Scientist: The target is the Nmd3 N-terminal domain-containing protein from Archaeoglobales, possibly just one domain of it, and the binder is a nanobody.

Target sequence: MKHPCLVQIRDVDYKKLEDVVNRAGRFNVEVSKVKNGVDIYFDDVNDARVFISNVKKIHNFSIKFSTRFAGVRGGRVRVLFVYCLRGQHF

Starting nanobody: QVQLVESGGGLVQVGGSLRLSCVVSGSIKNILGMGWYRQAPGKRREMVADINFFDRASYAGSVKGRFTISRDNAKKTSYLQMNNVKPEDTGVYYCRLWSRRIYWGQGTQVTVSS

A model of the two together, with the target as the first chain:
Amino acid sequence: MKHPCLVQIRDVDYKKLEDVVNRAGRFNVEVSKVKNGVDIYFDDVNDARVFISNVKKIHNFSIKFSTRFAGVRGGRVRVLFVYCLRGQHF
Amino acid sequence: QVQLVESGGGLVQVGGSLRLSCVVSGSIKNILGMGWYRQAPGKRREMVADINFFDRASYAGSVKGRFTISRDNAKKTSYLQMNNVKPEDTGVYYCRLWSRRIYWGQGTQVTVSS
């Protein structure tokens, strides 16, 4: 079973944000606008990790990993993996 | 499965206005950008206007100030408002969608007559 993953992009300038969103588009994702960035929903954490590896080669991010309870499905507790990629100044 | 359906093409007089629409149908998770390209006989297909995920528009120099691209995310539709049209605007206008790949519509004819 695939583990869903949310990748949050925060506090980046527009050119960086546009590049990141375009690169995310190569994956089977849903992208949502938020106040200070975007949320990128991957259905498979392995794809998210590939994406993160690719974008961190080009842009400087601080990366924070966490998990969230994502409800219950078929009697099993679901966990959402969350990576927050926050832009670094300079 | 994913189809782009253009409408609104036709005959328009020089100096007149026309509004093109492109509706995205089928199962698509992301619309990261939409745009309009055109092709006149004997010429290459050229970009006319683009609108990105953040609703920022870009235009070919030849149409700046005359054409406006917009979109309605709820309707999965992009619009091209063509004002003060010129004979050189004549051609087949193609809708373009950027998602996981580039999708094209079948085109709609715009003919500017004097």

Where is the site?

Colleague: It spans the target's helical stretch from Y14 to R26, the F27–V29 loop, strand residues E30, V31, K33 and V38, and D43 in another loop. Numbering is sequential along each chain, with no antibody scheme. The structures are computed, as is every judgment of whether binding rises, falls or holds; nothing is measured.

Scientist: Each step mutates the working design, the best nanobody so far. Does the N30T+R100G variant lose affinity for the target?

Colleague: No, it is predicted to gain affinity and becomes the working design. In CDR1, T30 keeps the hydrogen bond to the target's V31 backbone and shifts its packing from E30 to V31. In CDR3, R100 only grazed the target, whereas G100 makes a backbone-to-backbone hydrogen bond with target G25. Binder K29 also gains a salt bridge to target D43. Either mutation could be responsible.

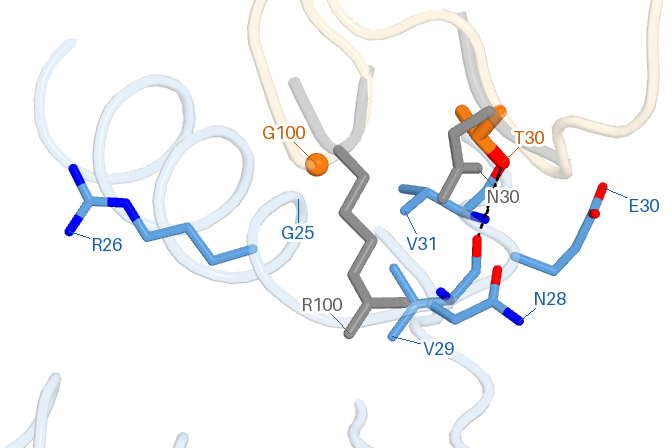
N30T+R100G near target G25, R26 and N28–V31, with old side chains in gray, new ones in orange and target residues in blue. Only one of the repeated predictions is pictured each time, with dashes for its possible hydrogen bonds; the text goes by what most predictions agree on, which may be fewer bonds.

Scientist: Is the F53P variant a weaker or stronger partner?

Colleague: Much weaker, it appears, with no reliable pose predicted. F53, in CDR2, packs against target V21, V31 and K33, and its backbone hydrogen-bonds to K33. Proline removes the aromatic ring and constrains the backbone, and either could disrupt that fit.

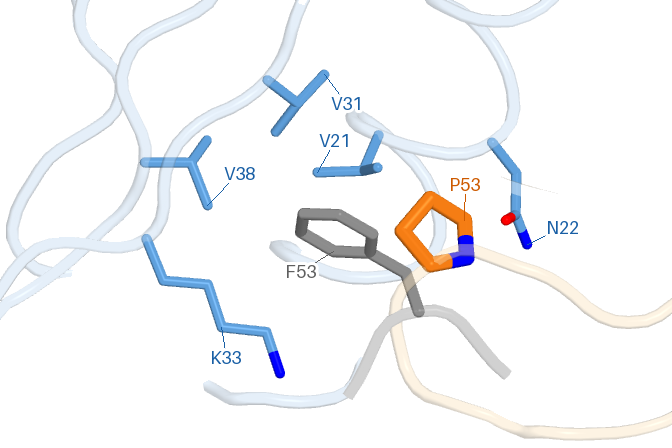
F53P beside target V21, V31 and K33.

Scientist: Explain briefly how F53Y+R56K changes binding.

Colleague: It erodes predicted binding. Y53 keeps the packing but trades the backbone bond to target K33 for a hydrogen bond to the V31 backbone. K56, also in CDR2, swaps packing on target Y14 for a salt bridge with E18. Binder F54 loses target V38, N52 loses Y14 and D55 loses K33, so the new polar contacts may not repay the loop's disturbance.

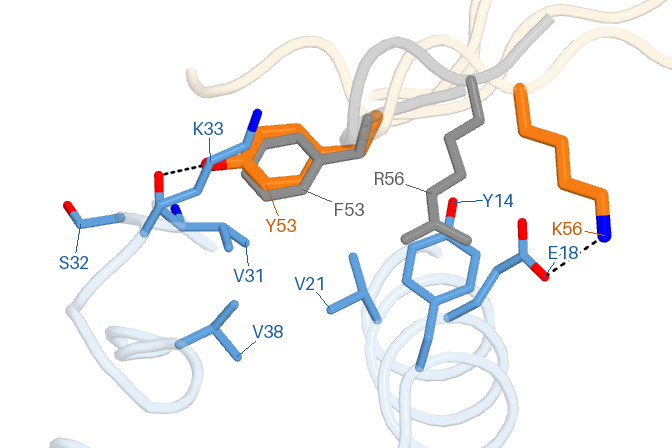
F53Y+R56K with target Y14, E18, V21, V31 and K33.

Scientist: Tell me whether N52Y+D55Q improves affinity.

Colleague: No, predicted affinity drops sharply, and the model cannot place the binder with confidence. In CDR2, N52 hydrogen-bonds to target Y14 and E18, while D55 forms a salt bridge with target K33. Tyrosine may be too bulky and glutamine lacks the charge, but their effects can't be separated.

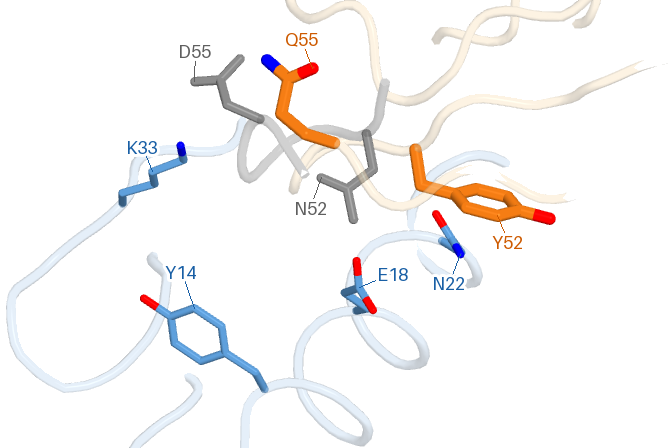
N52Y+D55Q near target Y14, E18 and K33.

Scientist: Would you expect N52E+W98N to help the binder engage the target?

Colleague: No, it should hinder engagement. E52 keeps the hydrogen bond to target Y14 but puts a negative charge beside E18, which probably repels it. In CDR3, W98 brushed target N22, and N98 makes no lasting contact. Binder L32 and G100 both lose their hold on target G25 as well.

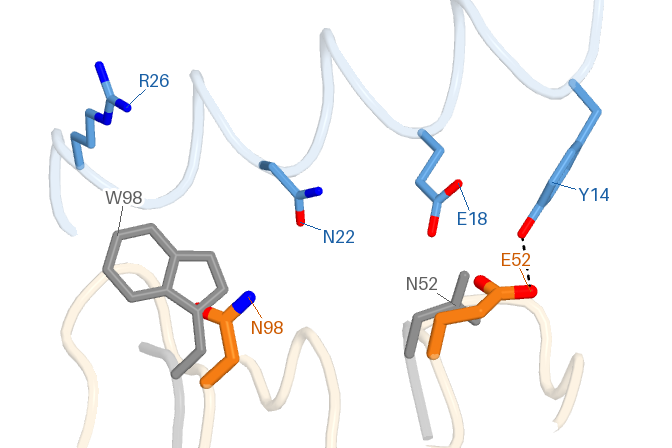
N52E+W98N with target Y14, E18, N22 and R26.

Scientist: Pick the word for the F54S variant's binding: stronger or weaker?

Colleague: Weaker by far in the prediction, with no dependable pose. The ring of F54, in CDR2, lies against target Y14, L17, E18, V21 and V38, a largely hydrophobic patch between helix and strand. A small, polar serine presumably leaves it unfilled.

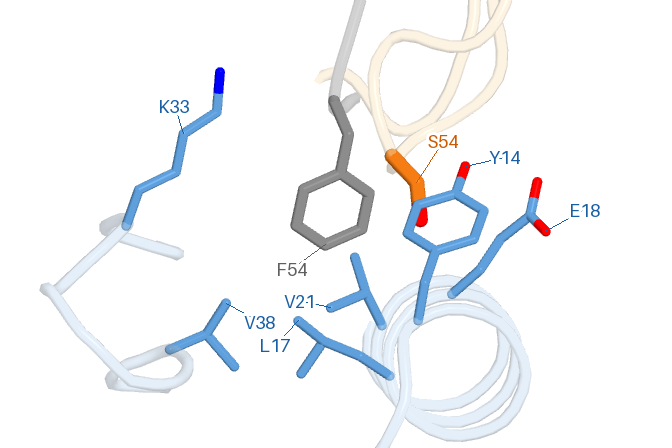
F54S laid onto the earlier design's pose, with target Y14, L17, E18, V21 and V38.

Scientist: Does the F53W+F54L variant lose affinity?

Colleague: Yes, a large loss is predicted, and no convincing complex emerges. The two phenylalanines flank target V21, with F53 toward V31 and F54 toward L17. Tryptophan is larger and leucine lacks the flat ring. Both are hydrophobic, which suggests that shape matters for at least one position.

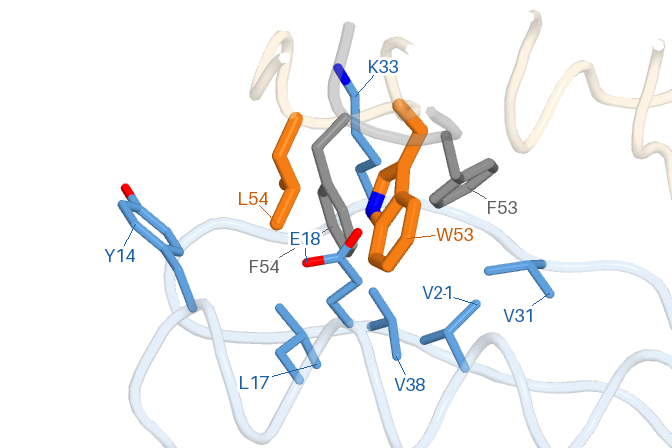
F53W+F54L among target Y14, L17, V21, V31 and V38.

Scientist: Is K29R a weaker or stronger partner?

Colleague: Apparently neither in the model, so K29 stays. Arginine at this CDR1 position preserves the salt bridge to target D43 and the packing on V29, while packing on N28 becomes a hydrogen bond to its backbone. Either long, positive side chain seems to serve.

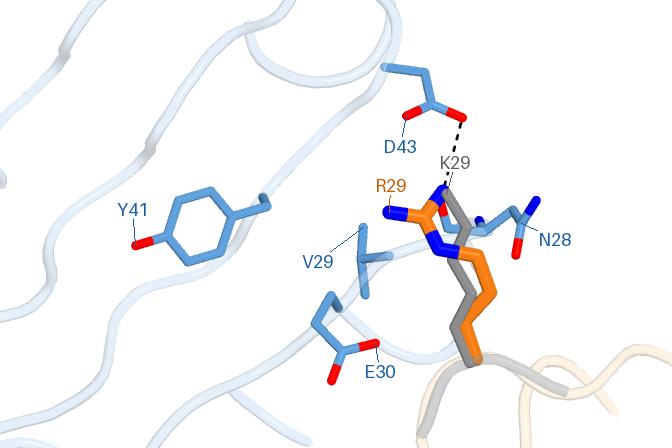
K29R beside target N28, V29 and D43.

Scientist: What does N52H+F54H do to binding?

Colleague: It severely erodes predicted binding, and the binder adopts a different pose. H52 rests against target Y14, without asparagine's hydrogen bonds to Y14 and E18. H54 leaves the hydrophobic patch and only skims target V34 and K35. Histidine may be too polar to replace phenylalanine, though position 52 could share the blame.

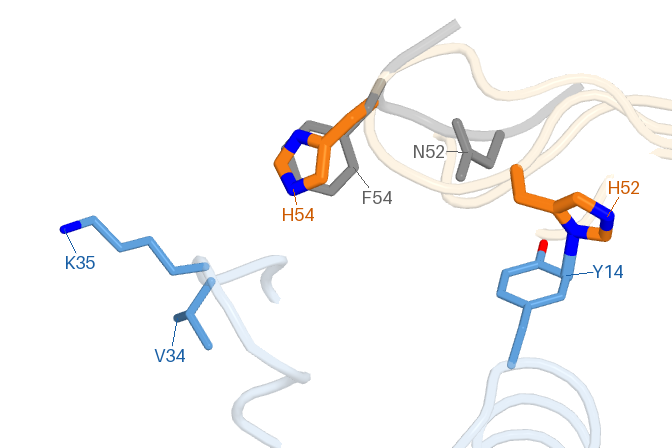
N52H+F54H with the old binder laid onto the new pose, near target Y14, V34 and K35.

Scientist: Does I28V+D55E improve affinity?

Colleague: Yes, predicted affinity improves, and this becomes the working design. Position 28, in CDR1, has no stable target contact before or after, and E55 gives up the salt bridge to target K33. Binder N52 loses its bond to target Y14, and F53 its backbone bond to K33. In return, binder T30 gains a backbone-to-backbone bond with target V29, plus hydrogen bonding and packing with E30. Framework R71 also no longer sits near the like-charged K33. Any benefit seems indirect, and neither mutation can be singled out.

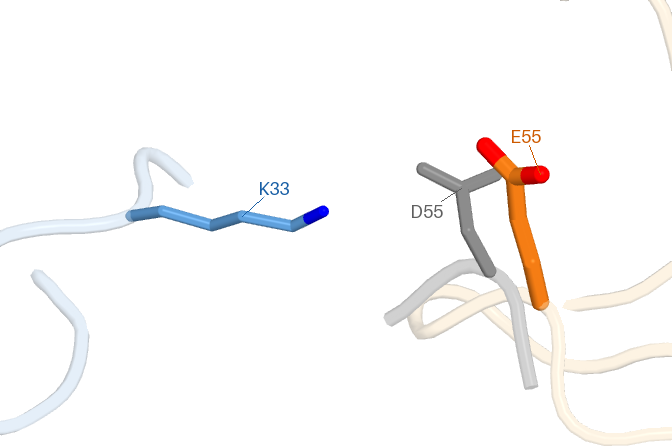
D55E beside target K33.

Scientist: Would you expect T30E+F53L to help engagement?

Colleague: No, it should hinder engagement badly; the model finds no trustworthy pose. Binder T30 bonds along target V29–V31, and glutamate there could be repelled by the target's own E30. Leucine also removes the ring that covers target V21, V31 and K33. Either might account for the loss.

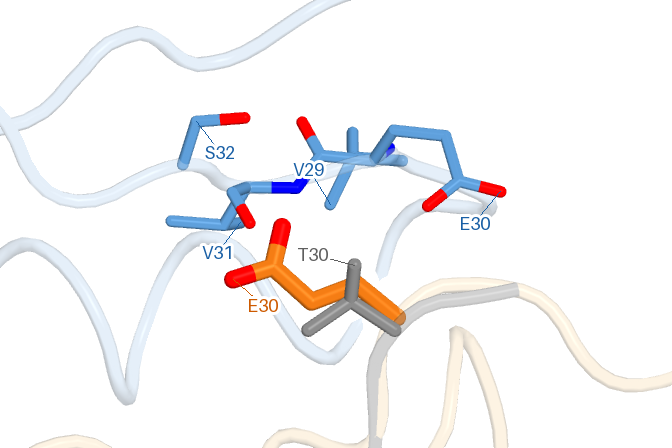
T30E laid onto the earlier design's pose, beside target V29, E30, V31 and S32.

Scientist: Which word fits binding with G100N: stronger or weaker?

Colleague: Weaker, by the prediction. Glycine's backbone bond to target G25 disappears, and N100 merely grazes G25, F27 and N28. Other contacts shift both ways, including the loss of binder T30's backbone bond to target V29. A side chain here may prevent the loop's close approach.

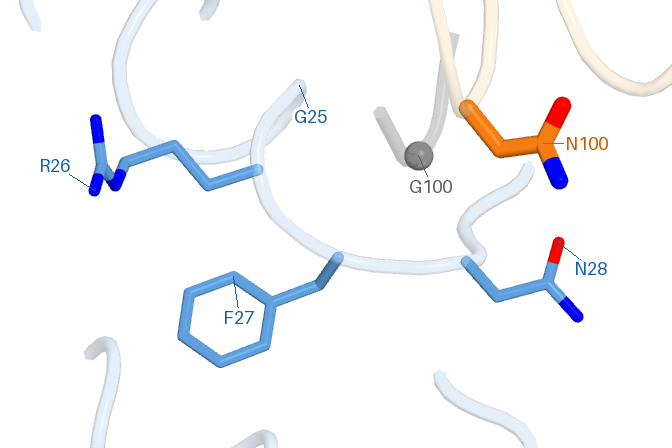
G100N near target G25, R26, F27 and N28.

Scientist: Does F54A+S99A lose affinity?

Colleague: Yes, heavily in the model, with no credible pose. S99, in CDR3, has only glancing contact with target G25, while alanine at 54 strips the ring from the patch around target L17 and V21. Given F54S, the missing ring is the likelier cause.

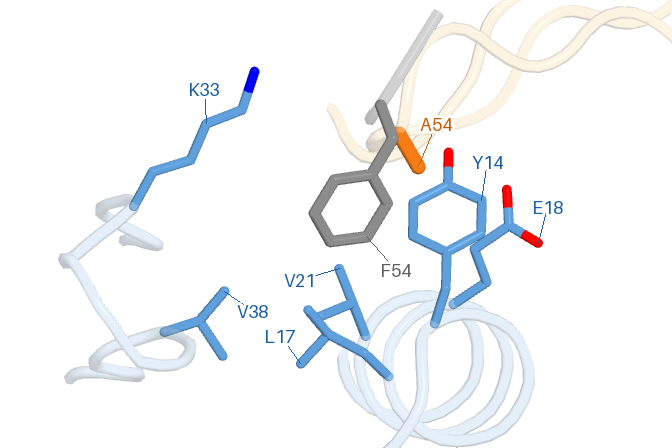
F54A laid onto the earlier design's pose, with target Y14, L17, E18, V21 and V38.

Scientist: Is R56V+W98H a weaker or stronger partner?

Colleague: Weaker, the prediction suggests. In the current working design, R56 packs against target Y14 and E18 and forms a salt bridge with E18; valine keeps only Y14. W98 now hydrogen-bonds to target N22 and packs against G25 and R26, whereas histidine just brushes N22. CDR2 regains some polar contacts, but binder T30 loses its hold on target V29 and E30. Both mutations may contribute.

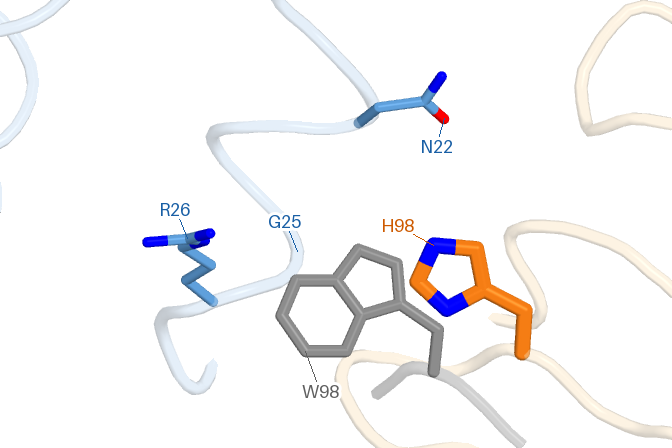
W98H near target N22, G25 and R26.

Scientist: Briefly, how does G100R change binding?

Colleague: It erodes predicted binding. Restoring the original arginine removes the backbone bond to target G25 and leaves only faint contact with G25–N28. Binder T30 also loses contacts with target V29 and E30. This isolates position 100 and supports glycine's part in the first gain. Since asparagine also does worse, size or backbone flexibility explains it better than charge alone.

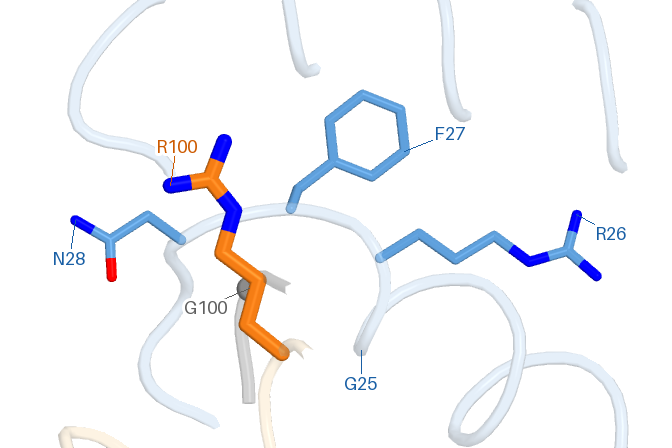
G100R beside target G25, R26, F27 and N28.

Scientist: Tell me whether W98L improves affinity.

Colleague: Yes, predicted affinity improves, making this the working design. Leucine gives up tryptophan's hydrogen bonds to target N22 and its packing on R26, keeping G25. Binder I102 now packs against target R26, L32 reaches V31, and T30 adds a backbone bond to E30. A compact hydrophobic residue may let its neighbors settle better. The polar N98 and H98 did not hold G25, although each came with another mutation.

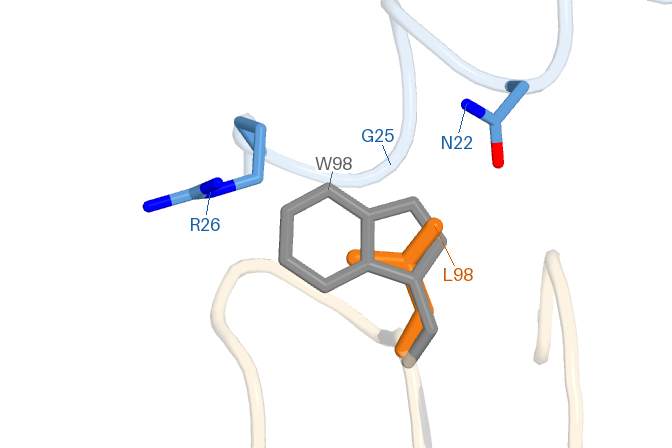
W98L with target N22, G25 and R26.

Scientist: Would you expect L32H to help engagement?

Colleague: No, predicted engagement seems about unchanged, so L32 stays. This CDR1 leucine packs against target V21, G25 and V31. Histidine packs against A24 and G25 and hydrogen-bonds to the backbones of V21 and G25, while binder T30 loses its backbone bond to target E30. The gains and losses plausibly cancel.

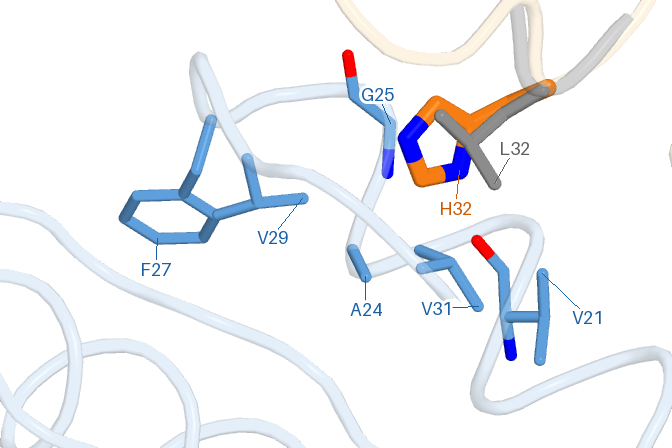
L32H among target V21, A24, G25 and V31.

Scientist: Which design is best overall?

Colleague: The one carrying I28V+N30T+D55E+W98L+R100G. It is predicted to bind far better than the start, with a confidently modelled interface.

Final nanobody: QVQLVESGGGLVQVGGSLRLSCVVSGSVKTILGMGWYRQAPGKRREMVADINFFERASYAGSVKGRFTISRDNAKKTSYLQMNNVKPEDTGVYYCRLLSGRIYWGQGTQVTVSS

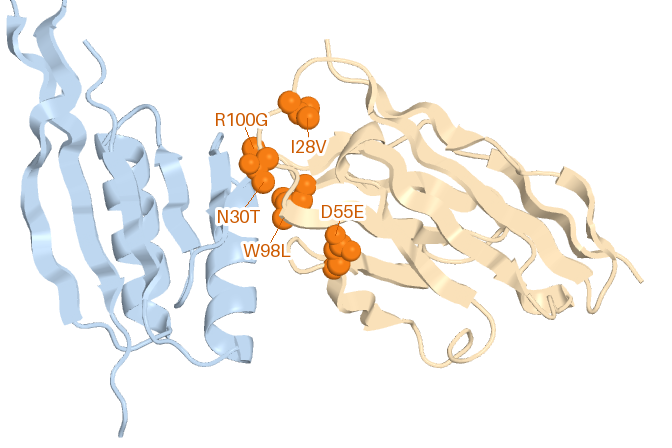
The final complex, with the target in pale blue, the binder in pale orange and side chains that differ from the start as orange spheres.

Scientist: So what does this target want from a binder?

Colleague: The predictions favor phenylalanines at binder positions 53 and 54, covering the hydrophobic surface of target L17, V21, V31 and V38. Beside them, they favor neutral N52 hydrogen-bonding to target E18, and R56 pairing with E18 while packing on Y14, though those two were only changed alongside other mutations.

In CDR1, they favor lysine or arginine at 29 facing target D43, threonine at 30 bonding along V29–V31, and leucine or histidine at 32. In CDR3, they favor leucine at 98 and glycine at 100, both against target G25, with I102 resting on R26. A salt bridge from binder 55 to target K33 appears dispensable.

They argue against proline at 53, small or polar residues at 54 and side chains at 100. Less certainly, they disfavor bulky rings at 52 and negative charges facing target E18 or E30.